The target is a copper-binding protein from unclassified Candidatus Rokubacteria, and the sequence used here may be a single domain of it. The site spans strands, loops and a short helical stretch, and the binder is an antibody Fv.

Target sequence: MVRPAAYEVRGEVVARAAPDLLLIRHQAVTALGMGAMEMMAVRGAPATLDAAHVSPGDRVRLAVRATGDEISLVWIERER

Starting design: VH: EVTLKESGPALVKPTQTLTLTCTFSGFSLDKSLVGVGWIRQPPGKALEWLANIYVADIKKYNPSLKNRLTISKDTSKNQVVLTMTNMDPVDTATYYCARILGNYFRVWGQGTMVTVSS VL: DIQMTQSPSSLSASVGDRVTITCLASEDIDGSLAWYQQKPGKAPKLLIYAADKLQSGVPSRFSGSGSGTDYTLTISSLQPEDFATYYCQQLDKSPYTFGGGTKVEIK

Structure prediction before any mutation:
């Protein structure tokens, strides 16, 4: 059936809080009900996060989906 | 079903430290969009936000109270704890904890009244 | 800090009336606004989030609108169970401040 919509977010990596959890300081994403939140925790496969090679302070562009009580990573890439 | 319940002392003397516990069920604090917040309401007055805690120990405090507040969690007990130092009669209020989902306080506990008096 | 000014501070209305309550933010909050209902002795109950989204289980006679600094809660046909105090809250910038409340009394 229909896949949940993916939303593109721009932000800065704050930390990798767990093997599968990345903290991003982001612009508001009103469509997800996160308009006021400056920081977002994104759940992603450890291998995907490893491959992204991001460090705190890196600017990133990512796509996420909200499924219930999680924000899940679709893709992430470092910006120059 | 999501529920939250506040517990702690009903009476605190000025200068003492208040410790409040929010015991919750029906959700987990290990989820990206989930948090717990504390809000208080003096009798007959408006609500005041105190602090939030999220996954990975992300915390936010009301800046006007930051030096007096500590928020923490014990995920093994489904509890969030708020500590507030140097209590004063103006801190007399009902204290609520509430579940945050997607930046909004979706479900509230019943509240616990704390009176600060000699 | 963002000041939230609610008006009116109180009102009386009859069952069936359309009731409008306003919240003015001292700066743009980009739609990051919630509305709550609170009855005496009870916890607040979320009605509206993100300015215009109805929380699950809330009757459709409640609606929210607005953008920027000006926000409105509307009750399209007031019911006896709607007598309560209503609060707005901005969630854009810490500290997440509330309005002073609007007490709605049913005649």
């Amino acid at each position: 059936m229909v896949r949940p919509a993916a939303y593109e977010v721009r932000g800065e990596v704050v930390a990798r809080a767990a093997p599968d959890l990345l903290l991003i300081r982001h612009q508001a994403v009103t469509a997800l009900g996160m308009g006021a939140m400056e920081m977002m925790a994104v759940r992603g496969a450890p291998a995907t996060l490893d491959a992204a090679h991001v460090s705190p302070g890196d600017r990133v562009r990512l796509a996420v989906r909200a499924t219930g009580d999680e924000i899940s990573l679709v893709w992430i890439e470092r910006e120059r | 079903e999501v529920t939250l319940k506040e517990s702690g002392p009903a009476l605190v003397k000025p200068t003492q430290t208040l410790t409040l516990t929010c015991t919750f069920s029906g959700f987990s604090l290990d989820k990206s969009l989930v948090g717990v917040g504390w809000i208080r309401q003096p009798p007959g007055k408006a609500l005041e936000w105190l602090a939030n805690i999220y996954v990975a120990d992300i915390k936010k405090y009301n800046p006007s109270l930051k030096n007096r507040l500590t928020i923490s969690k014990d995920t093994s007990k489904n509890q969030v704890v708020l500590t507030m130092t140097n209590m004063d009669p103006v801190d007399t209020a009902t204290y609520y904890c509430a579940r945050i989902l997607g930046n909004y306080f979706r479900v509230w506990g019943q509240g616990t009244m704390v009176t600060v008096s000699s | 800090d963002i000041q939230m000014t609610q008006s009116p501070s109180s009102l009386s209305a009859s069952v069936g009336d359309r009731v409008t309550i306003t919240c003015l933010a001292s700066e743009d909050i980009d739609g990051s606004l919630a509305w709550y209902q609170q009855k005496p002795g009870k916890a607040p109950k979320l009605l509206i989030y993100a300015a215009d989204k109805l929380q699950s289980g809330v009757p459709s006679r409640f609606s929210g609108s607005g953008s920027g600094t000006d926000y409105t809660l509307t009750i399209s046909s007031l019911q006896p169970e709607d007598f309560a105090t209503y609060y707005c809250q901005q969630l854009d910038k810490s500290p997440y401040t509330f309005g002073g409340g609007t007490k709605v009394e049913i005649k």

The site mixes hydrophobic strand residues, including Leu21, Leu23, Ala41 and Ile71, with charged ones, including Glu38, Arg43, Asp69 and Glu70. Binder residues are always marked heavy or light, and all others belong to the target. Numbering is sequential along each chain and follows no antibody scheme. Every structure and binding effect described here is predicted by computation, not measured.

## Heavy S32W

Replacing heavy Ser32 in CDR-H1 with tryptophan gives a variant that underperforms the starting design by a wide margin in silico. The serine sits against Ala41, Glu70 and Ile71, and hydrogen-bonds to Glu70 and to the backbones of Ala41 and Asp69. With tryptophan, the complex cannot be modelled reliably. The indole is probably too large for this snug position, and it has no hydroxyl to take over the serine's role.

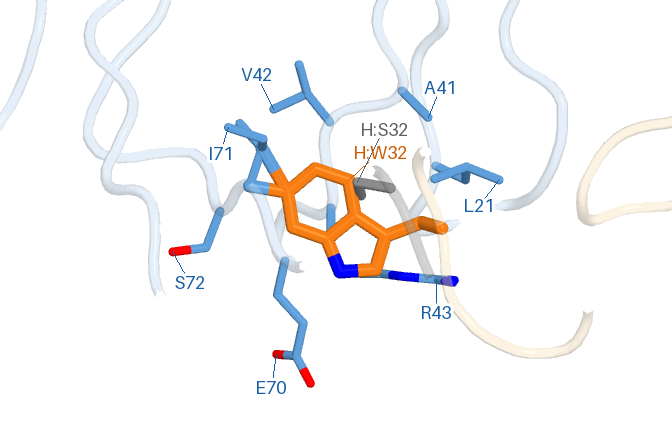
Heavy S32W near Ala41, Glu70 and Ile71, with the old side chain in gray, the new one in orange and target residues in blue. In every panel, a dashed line is a polar contact in that particular model; some don't hold up in repeat predictions, and the text doesn't count them.

## Heavy K31N

One position earlier in CDR-H1, heavy K31N also underperforms severely in silico. The lysine lies against Asp69, whereas the asparagine variant has no dependable placement on the target. A long, positive side chain plausibly suits this acidic patch better than a short, neutral amide, although no salt bridge is modelled.

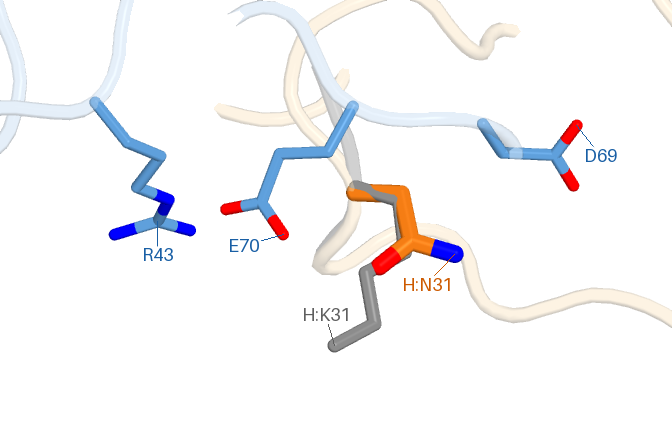
Heavy K31N beside Arg43, Asp69 and Glu70.

## Heavy V34L

The CDR-H1 replacement heavy V34L greatly underperforms in silico, so the starting design remains the working design. Valine rests on Asp69, and with leucine the binder's position becomes uncertain. Leucine adds a carbon and branches farther from the backbone, which may crowd the contact or disturb the loop.

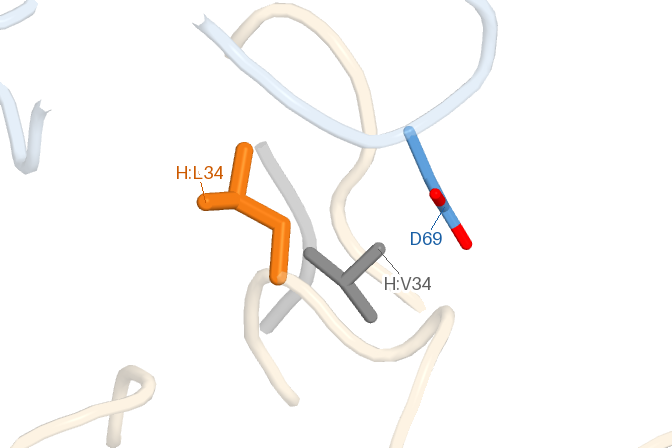
Heavy V34L next to Asp69, with the variant laid onto the earlier design's pose.

## Heavy V55I and light D92V

This variant pairs heavy V55I in CDR-H2 with light D92V in CDR-L3, and it outperforms the working design in silico. Heavy Ile55 keeps the valine's contact with Leu21, and its extra carbon may fit that hydrophobic surface more fully. Light Asp92 only grazes Gly35 and Ala36, and the valine replacing it makes no lasting contact. Removing a negative charge near a partly acidic site could also help, so neither replacement can take the credit alone. Both are carried into the working design.

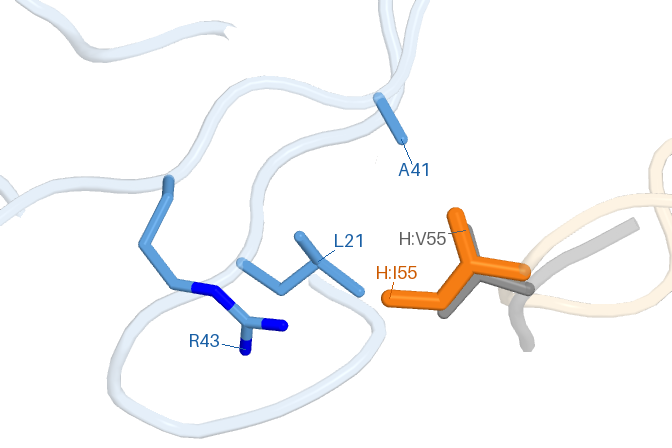
Heavy V55I with Leu21, Ala41 and Arg43.

## Heavy K60S and light D30A

With heavy K60S in CDR-H2 and light D30A in CDR-L1, the variant roughly matches the working design in silico. Heavy Lys60 forms a salt bridge with Glu38, while the serine has no stable partner on the target. Light residue 30 brushes Thr30 as either aspartate or alanine. Elsewhere, heavy Ser32 gains a hydrogen bond to the Ile71 backbone and light Tyr96 meets Ala36. These gains may offset the lost salt bridge, or the bridge may contribute little. Neither replacement is kept.

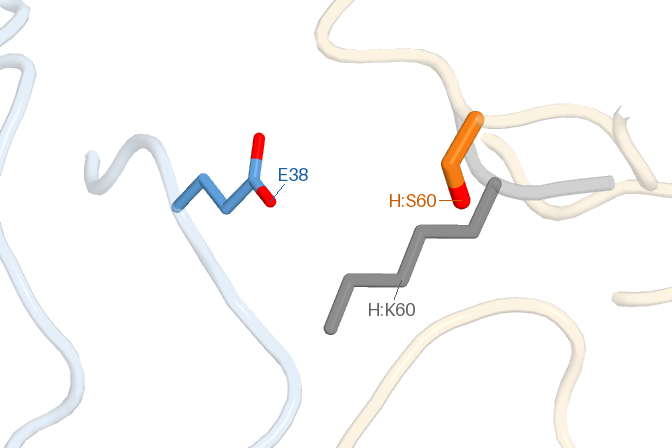
Heavy K60S opposite Glu38.

## Heavy S32G

In silico, heavy S32G in CDR-H1 underperforms the working design by a large margin. The serine hydrogen-bonds with Ala41, Asp69 and Glu70 and touches Ile71, but no trustworthy complex emerges with glycine. Glycine cannot be too bulky, so the likelier causes are the missing hydroxyl and a more flexible loop.

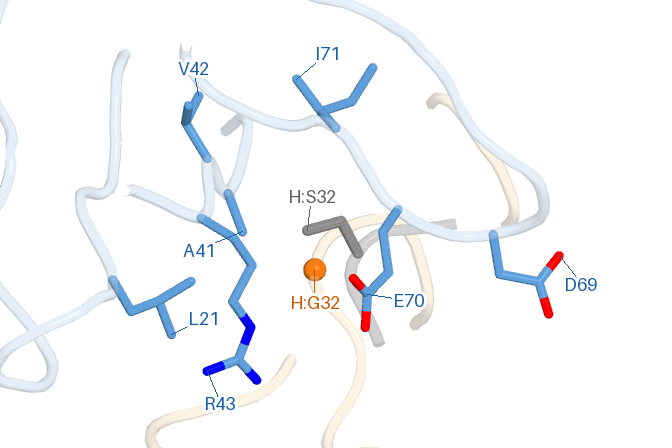
Heavy S32G among Ala41, Asp69, Glu70 and Ile71.

## Heavy I55R

Heavy I55R puts an arginine into CDR-H2, and the variant underperforms drastically in silico. Isoleucine makes a nonpolar contact with Leu21, while the arginine variant cannot be placed with confidence. A long, charged side chain is probably a poor partner for that leucine, and nearby Arg43 may repel it.

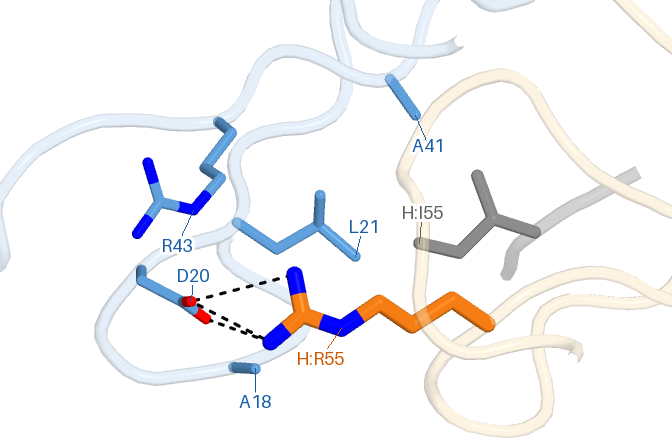
Heavy I55R near Asp20, Leu21 and Arg43.

## Heavy N103S

Shortening a CDR-H3 side chain through heavy N103S yields a variant that underperforms in silico. The asparagine only skims Gly33, and the serine has no persistent contact with the target. Heavy Lys31 also loses its contact with Glu70. So faint a local contact hardly explains the result, and an indirect effect on how the loops sit is possible.

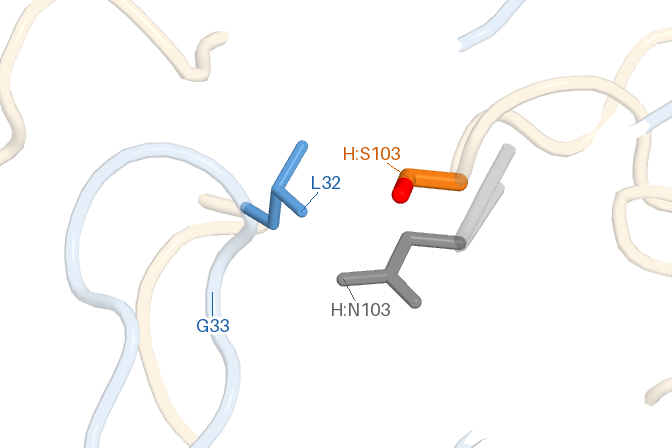
Heavy N103S beside target Leu32 and Gly33.

## Heavy S32D and light V92S

Together, heavy S32D in CDR-H1 and light V92S in CDR-L3 underperform badly in silico. No reliable arrangement of the complex is predicted. Light Val92 has no steady contact to lose, whereas heavy Ser32 bonds with Ala41, Asp69 and Glu70. An aspartate there would bring negative charge next to two acidic residues. That makes it the likelier cause, although this variant does not separate the two replacements.

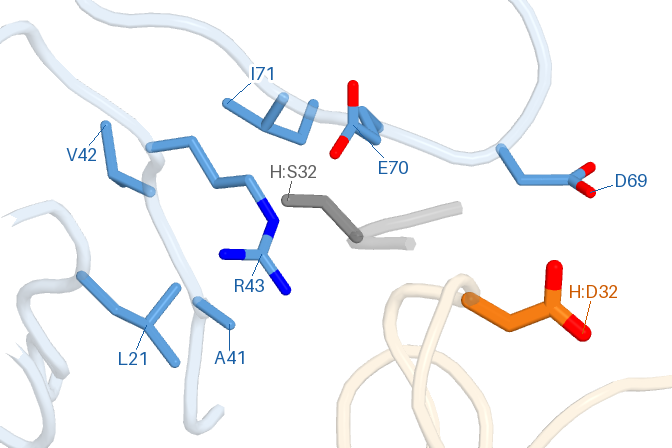
Heavy S32D with Ala41, Asp69, Glu70 and Ile71.

## Heavy I55T and heavy N103S

Combining heavy I55T in CDR-H2 with heavy N103S in CDR-H3 makes the variant underperform sharply in silico. The original residues contact Leu21 and, faintly, Gly33, while the variant's binding geometry is unresolved. Heavy N103S costs less on its own, which suggests that the threonine adds to the loss. Threonine is branched like isoleucine, but it is smaller and offers a polar hydroxyl to a hydrophobic partner.

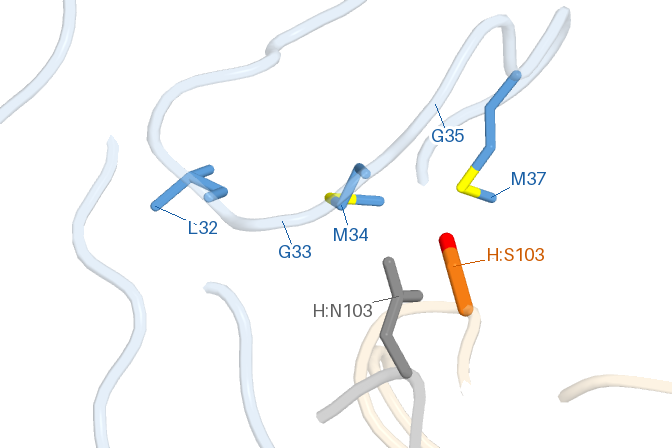
Heavy N103S near target Gly33, Met34 and Met37.

## Heavy A56I and heavy L101Y

Two larger side chains, from heavy A56I in CDR-H2 and heavy L101Y in CDR-H3, give a variant that underperforms in silico. Heavy residue 56 trades its contact with Leu23 for Ala17 and Leu21. Heavy Tyr101 stays against Asp69, as the leucine does, and adds a hydrogen bond to the Gly68 backbone. Heavy Arg99 also gains a salt bridge with Asp69. These added contacts do not explain the decline, which might reflect strain from either bulkier residue or the move away from Leu23.

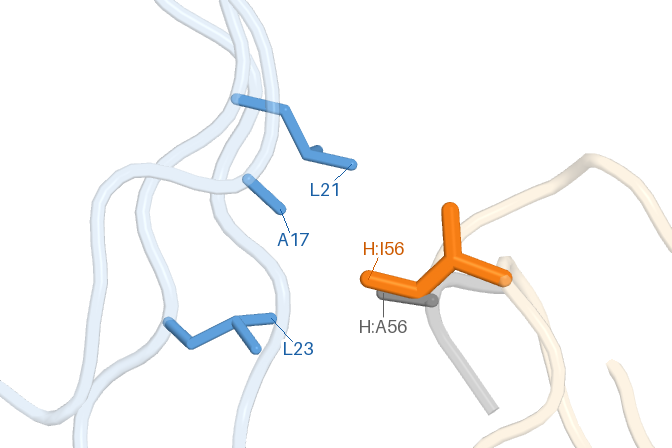
Heavy A56I with Ala17, Leu21 and Leu23.

## Heavy K31G

Heavy K31G removes a CDR-H1 side chain and strongly underperforms in silico. Lysine lies along Asp69 and Glu70, which glycine scarcely reaches, and the binder shifts. Heavy Ser32 loses its packing against Glu70 and Ile71, and heavy Ala56 leaves Leu23. In exchange, heavy Ser32 touches Ala41 and bonds to the Ile71 backbone, and heavy Asn103 meets Met37. Read alongside heavy K31N, this suggests that the lysine's reach or charge helps seat the loop.

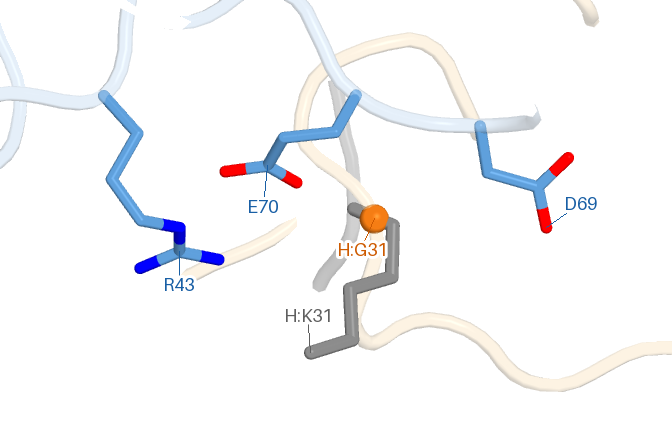
Heavy K31G beside Arg43, Asp69 and Glu70.

## Heavy L33Y

An aromatic ring enters CDR-H1 with heavy L33Y, and the variant outperforms the working design in silico. Tyrosine retains the leucine's contacts with Ala66, Asp69, Glu70 and Ile71, including the backbone hydrogen bond with Asp69. It also reaches target Leu32 and Met34 and hydrogen-bonds to the Leu32 backbone. The ring and its hydroxyl appear to span the gap between the target's strand and helical stretch, which could account for the gain.

Nearby, heavy Arg99 forms a salt bridge with Asp69. Heavy Ser32 gives up its hydrogen bonds with Ala41 and Asp69 and its packing against Glu70, and instead rests on Ala41 and bonds to the Ile71 backbone. Heavy L33Y joins the working design.

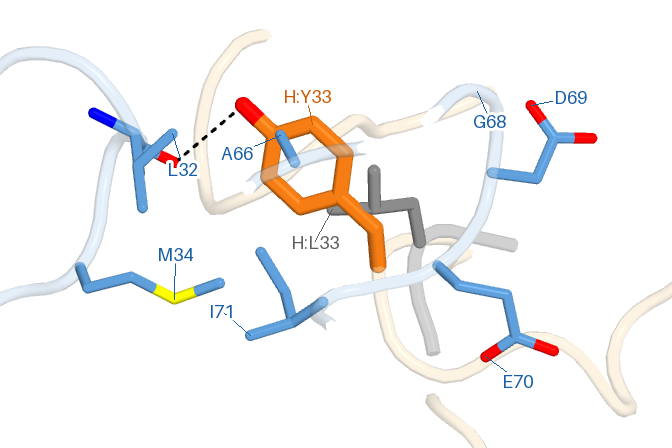
Heavy L33Y among target Leu32, Met34, Ala66, Asp69 and Ile71.

## Heavy A56Y

Against the updated working design, heavy A56Y in CDR-H2 underperforms by a wide margin in silico. Alanine sits on Leu23, whereas tyrosine contacts Ala18, Asp20 and Leu21 and hydrogen-bonds to Asp20 and Arg43. The binder moves, picking up contacts that include heavy Tyr54 with Met39 and heavy Ile58 with Ala17. However, heavy Tyr33 loses target Leu32 and Ala66, and heavy Ile55 loses Leu21. The large ring seems to make its own contacts by displacing more useful ones.

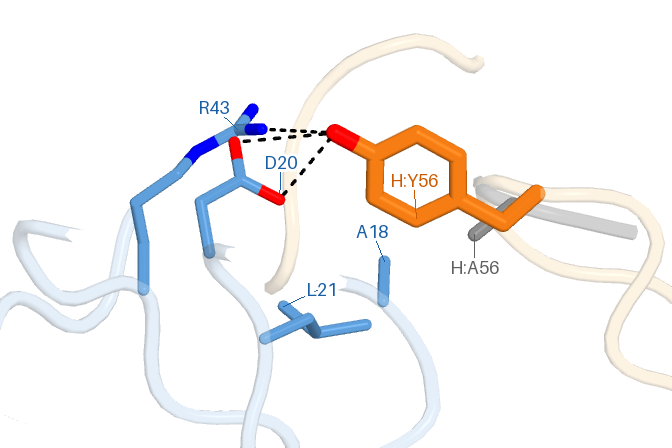
Heavy A56Y near Ala18, Asp20, Leu21 and Arg43, with the old binder laid onto the new pose.

## Heavy N103Y

The variant carrying heavy N103Y in CDR-H3 underperforms in silico. In the current working design, the asparagine lies against Gly33 and hydrogen-bonds to its backbone and to Glu38. Tyrosine instead contacts His26, Met34 and Glu38, bonding to His26 and the Met39 backbone. Heavy Ile58 gains Leu23, but heavy Tyr33 lets go of target Leu32, and light Asp30 loses its backbone hydrogen bond to Thr30. A looser fit along the helical stretch may outweigh what the ring adds.

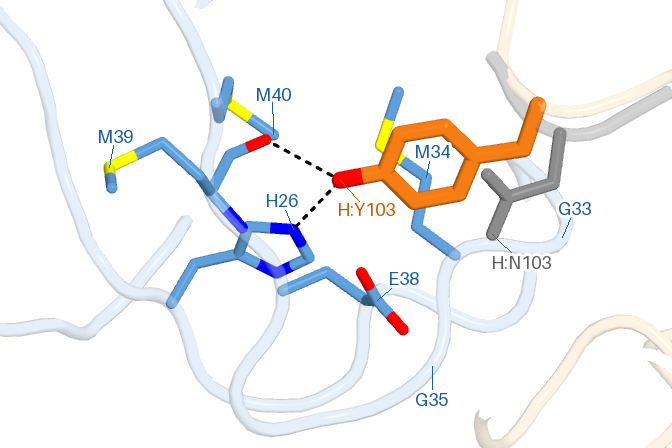
Heavy N103Y with His26, Gly33, Met34, Glu38 and Met39.

## Heavy K31T and heavy Y104S

Heavy K31T in CDR-H1 and heavy Y104S in CDR-H3 together underperform severely in silico. The threonine stays on Asp69 and bonds to its backbone, but lacks the lysine's contact with Glu70. Heavy Tyr104 covers target Leu32 and Gly33 and bonds to the Thr30 backbone, and serine keeps none of this. The binder shifts, gaining contacts at Leu23, Met39 and Ala41, while heavy Tyr33 parts from target Leu32 and Ala66. Either replacement could contribute to the loss, and neither is kept.

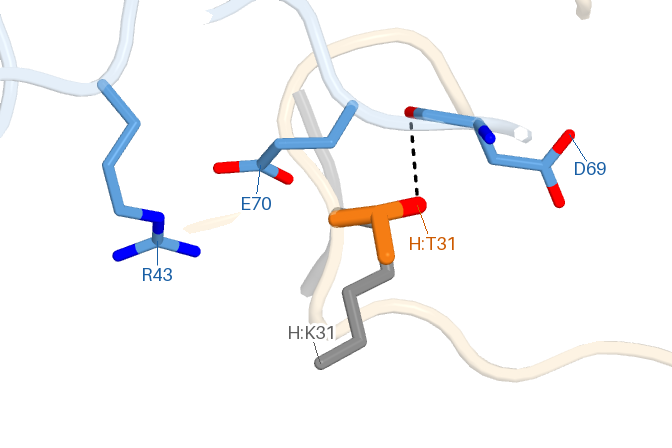
Heavy K31T next to Arg43, Asp69 and Glu70.

## What the predictions favor

The best design overall carries heavy L33Y, heavy V55I and light D92V. It far outperforms the starting design in silico, and its interface is predicted with moderate confidence.

Final design: VH: EVTLKESGPALVKPTQTLTLTCTFSGFSLDKSYVGVGWIRQPPGKALEWLANIYIADIKKYNPSLKNRLTISKDTSKNQVVLTMTNMDPVDTATYYCARILGNYFRVWGQGTMVTVSS VL: DIQMTQSPSSLSASVGDRVTITCLASEDIDGSLAWYQQKPGKAPKLLIYAADKLQSGVPSRFSGSGSGTDYTLTISSLQPEDFATYYCQQLVKSPYTFGGGTKVEIK

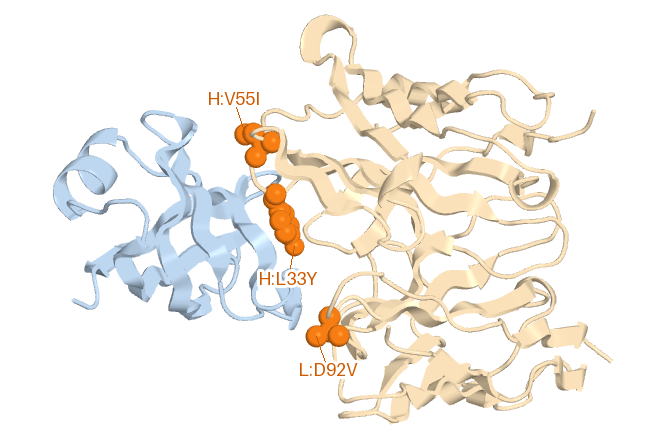
The whole final complex, with the target in pale blue, the binder in pale orange and the side chains that differ from the start as orange spheres.

The predictions favor a binder anchored by CDR-H1 on Asp69, Glu70 and Ile71. That means a long, positive lysine at heavy 31, a small, hydrogen-bonding serine at heavy 32 and a compact valine at heavy 34. At heavy 33, tyrosine is preferred to leucine, apparently because it extends the contact to target Leu32 and Met34.

In CDR-H2, the modelled preference is for a branched hydrophobic residue at heavy 55, facing Leu21, and a small one at heavy 56, facing Leu23. The benefit of isoleucine over valine at heavy 55 is seen only together with light D92V. In CDR-H3, asparagine at heavy 103 fares better than either serine or tyrosine. Heavy Tyr104 covers the helical stretch, though its contribution is not isolated, and the salt bridge from heavy Lys60 to Glu38 may be dispensable.

The predictions disfavor glycine at heavy 31 or 32, bulk at heavy 32, 34 or 56, charged or polar side chains at heavy 55, and probably negative charge beside Asp69 and Glu70. Extra contacts alone do not ensure better predicted binding, and a larger side chain looks most promising when it extends the interface without unseating the residues that already carry it.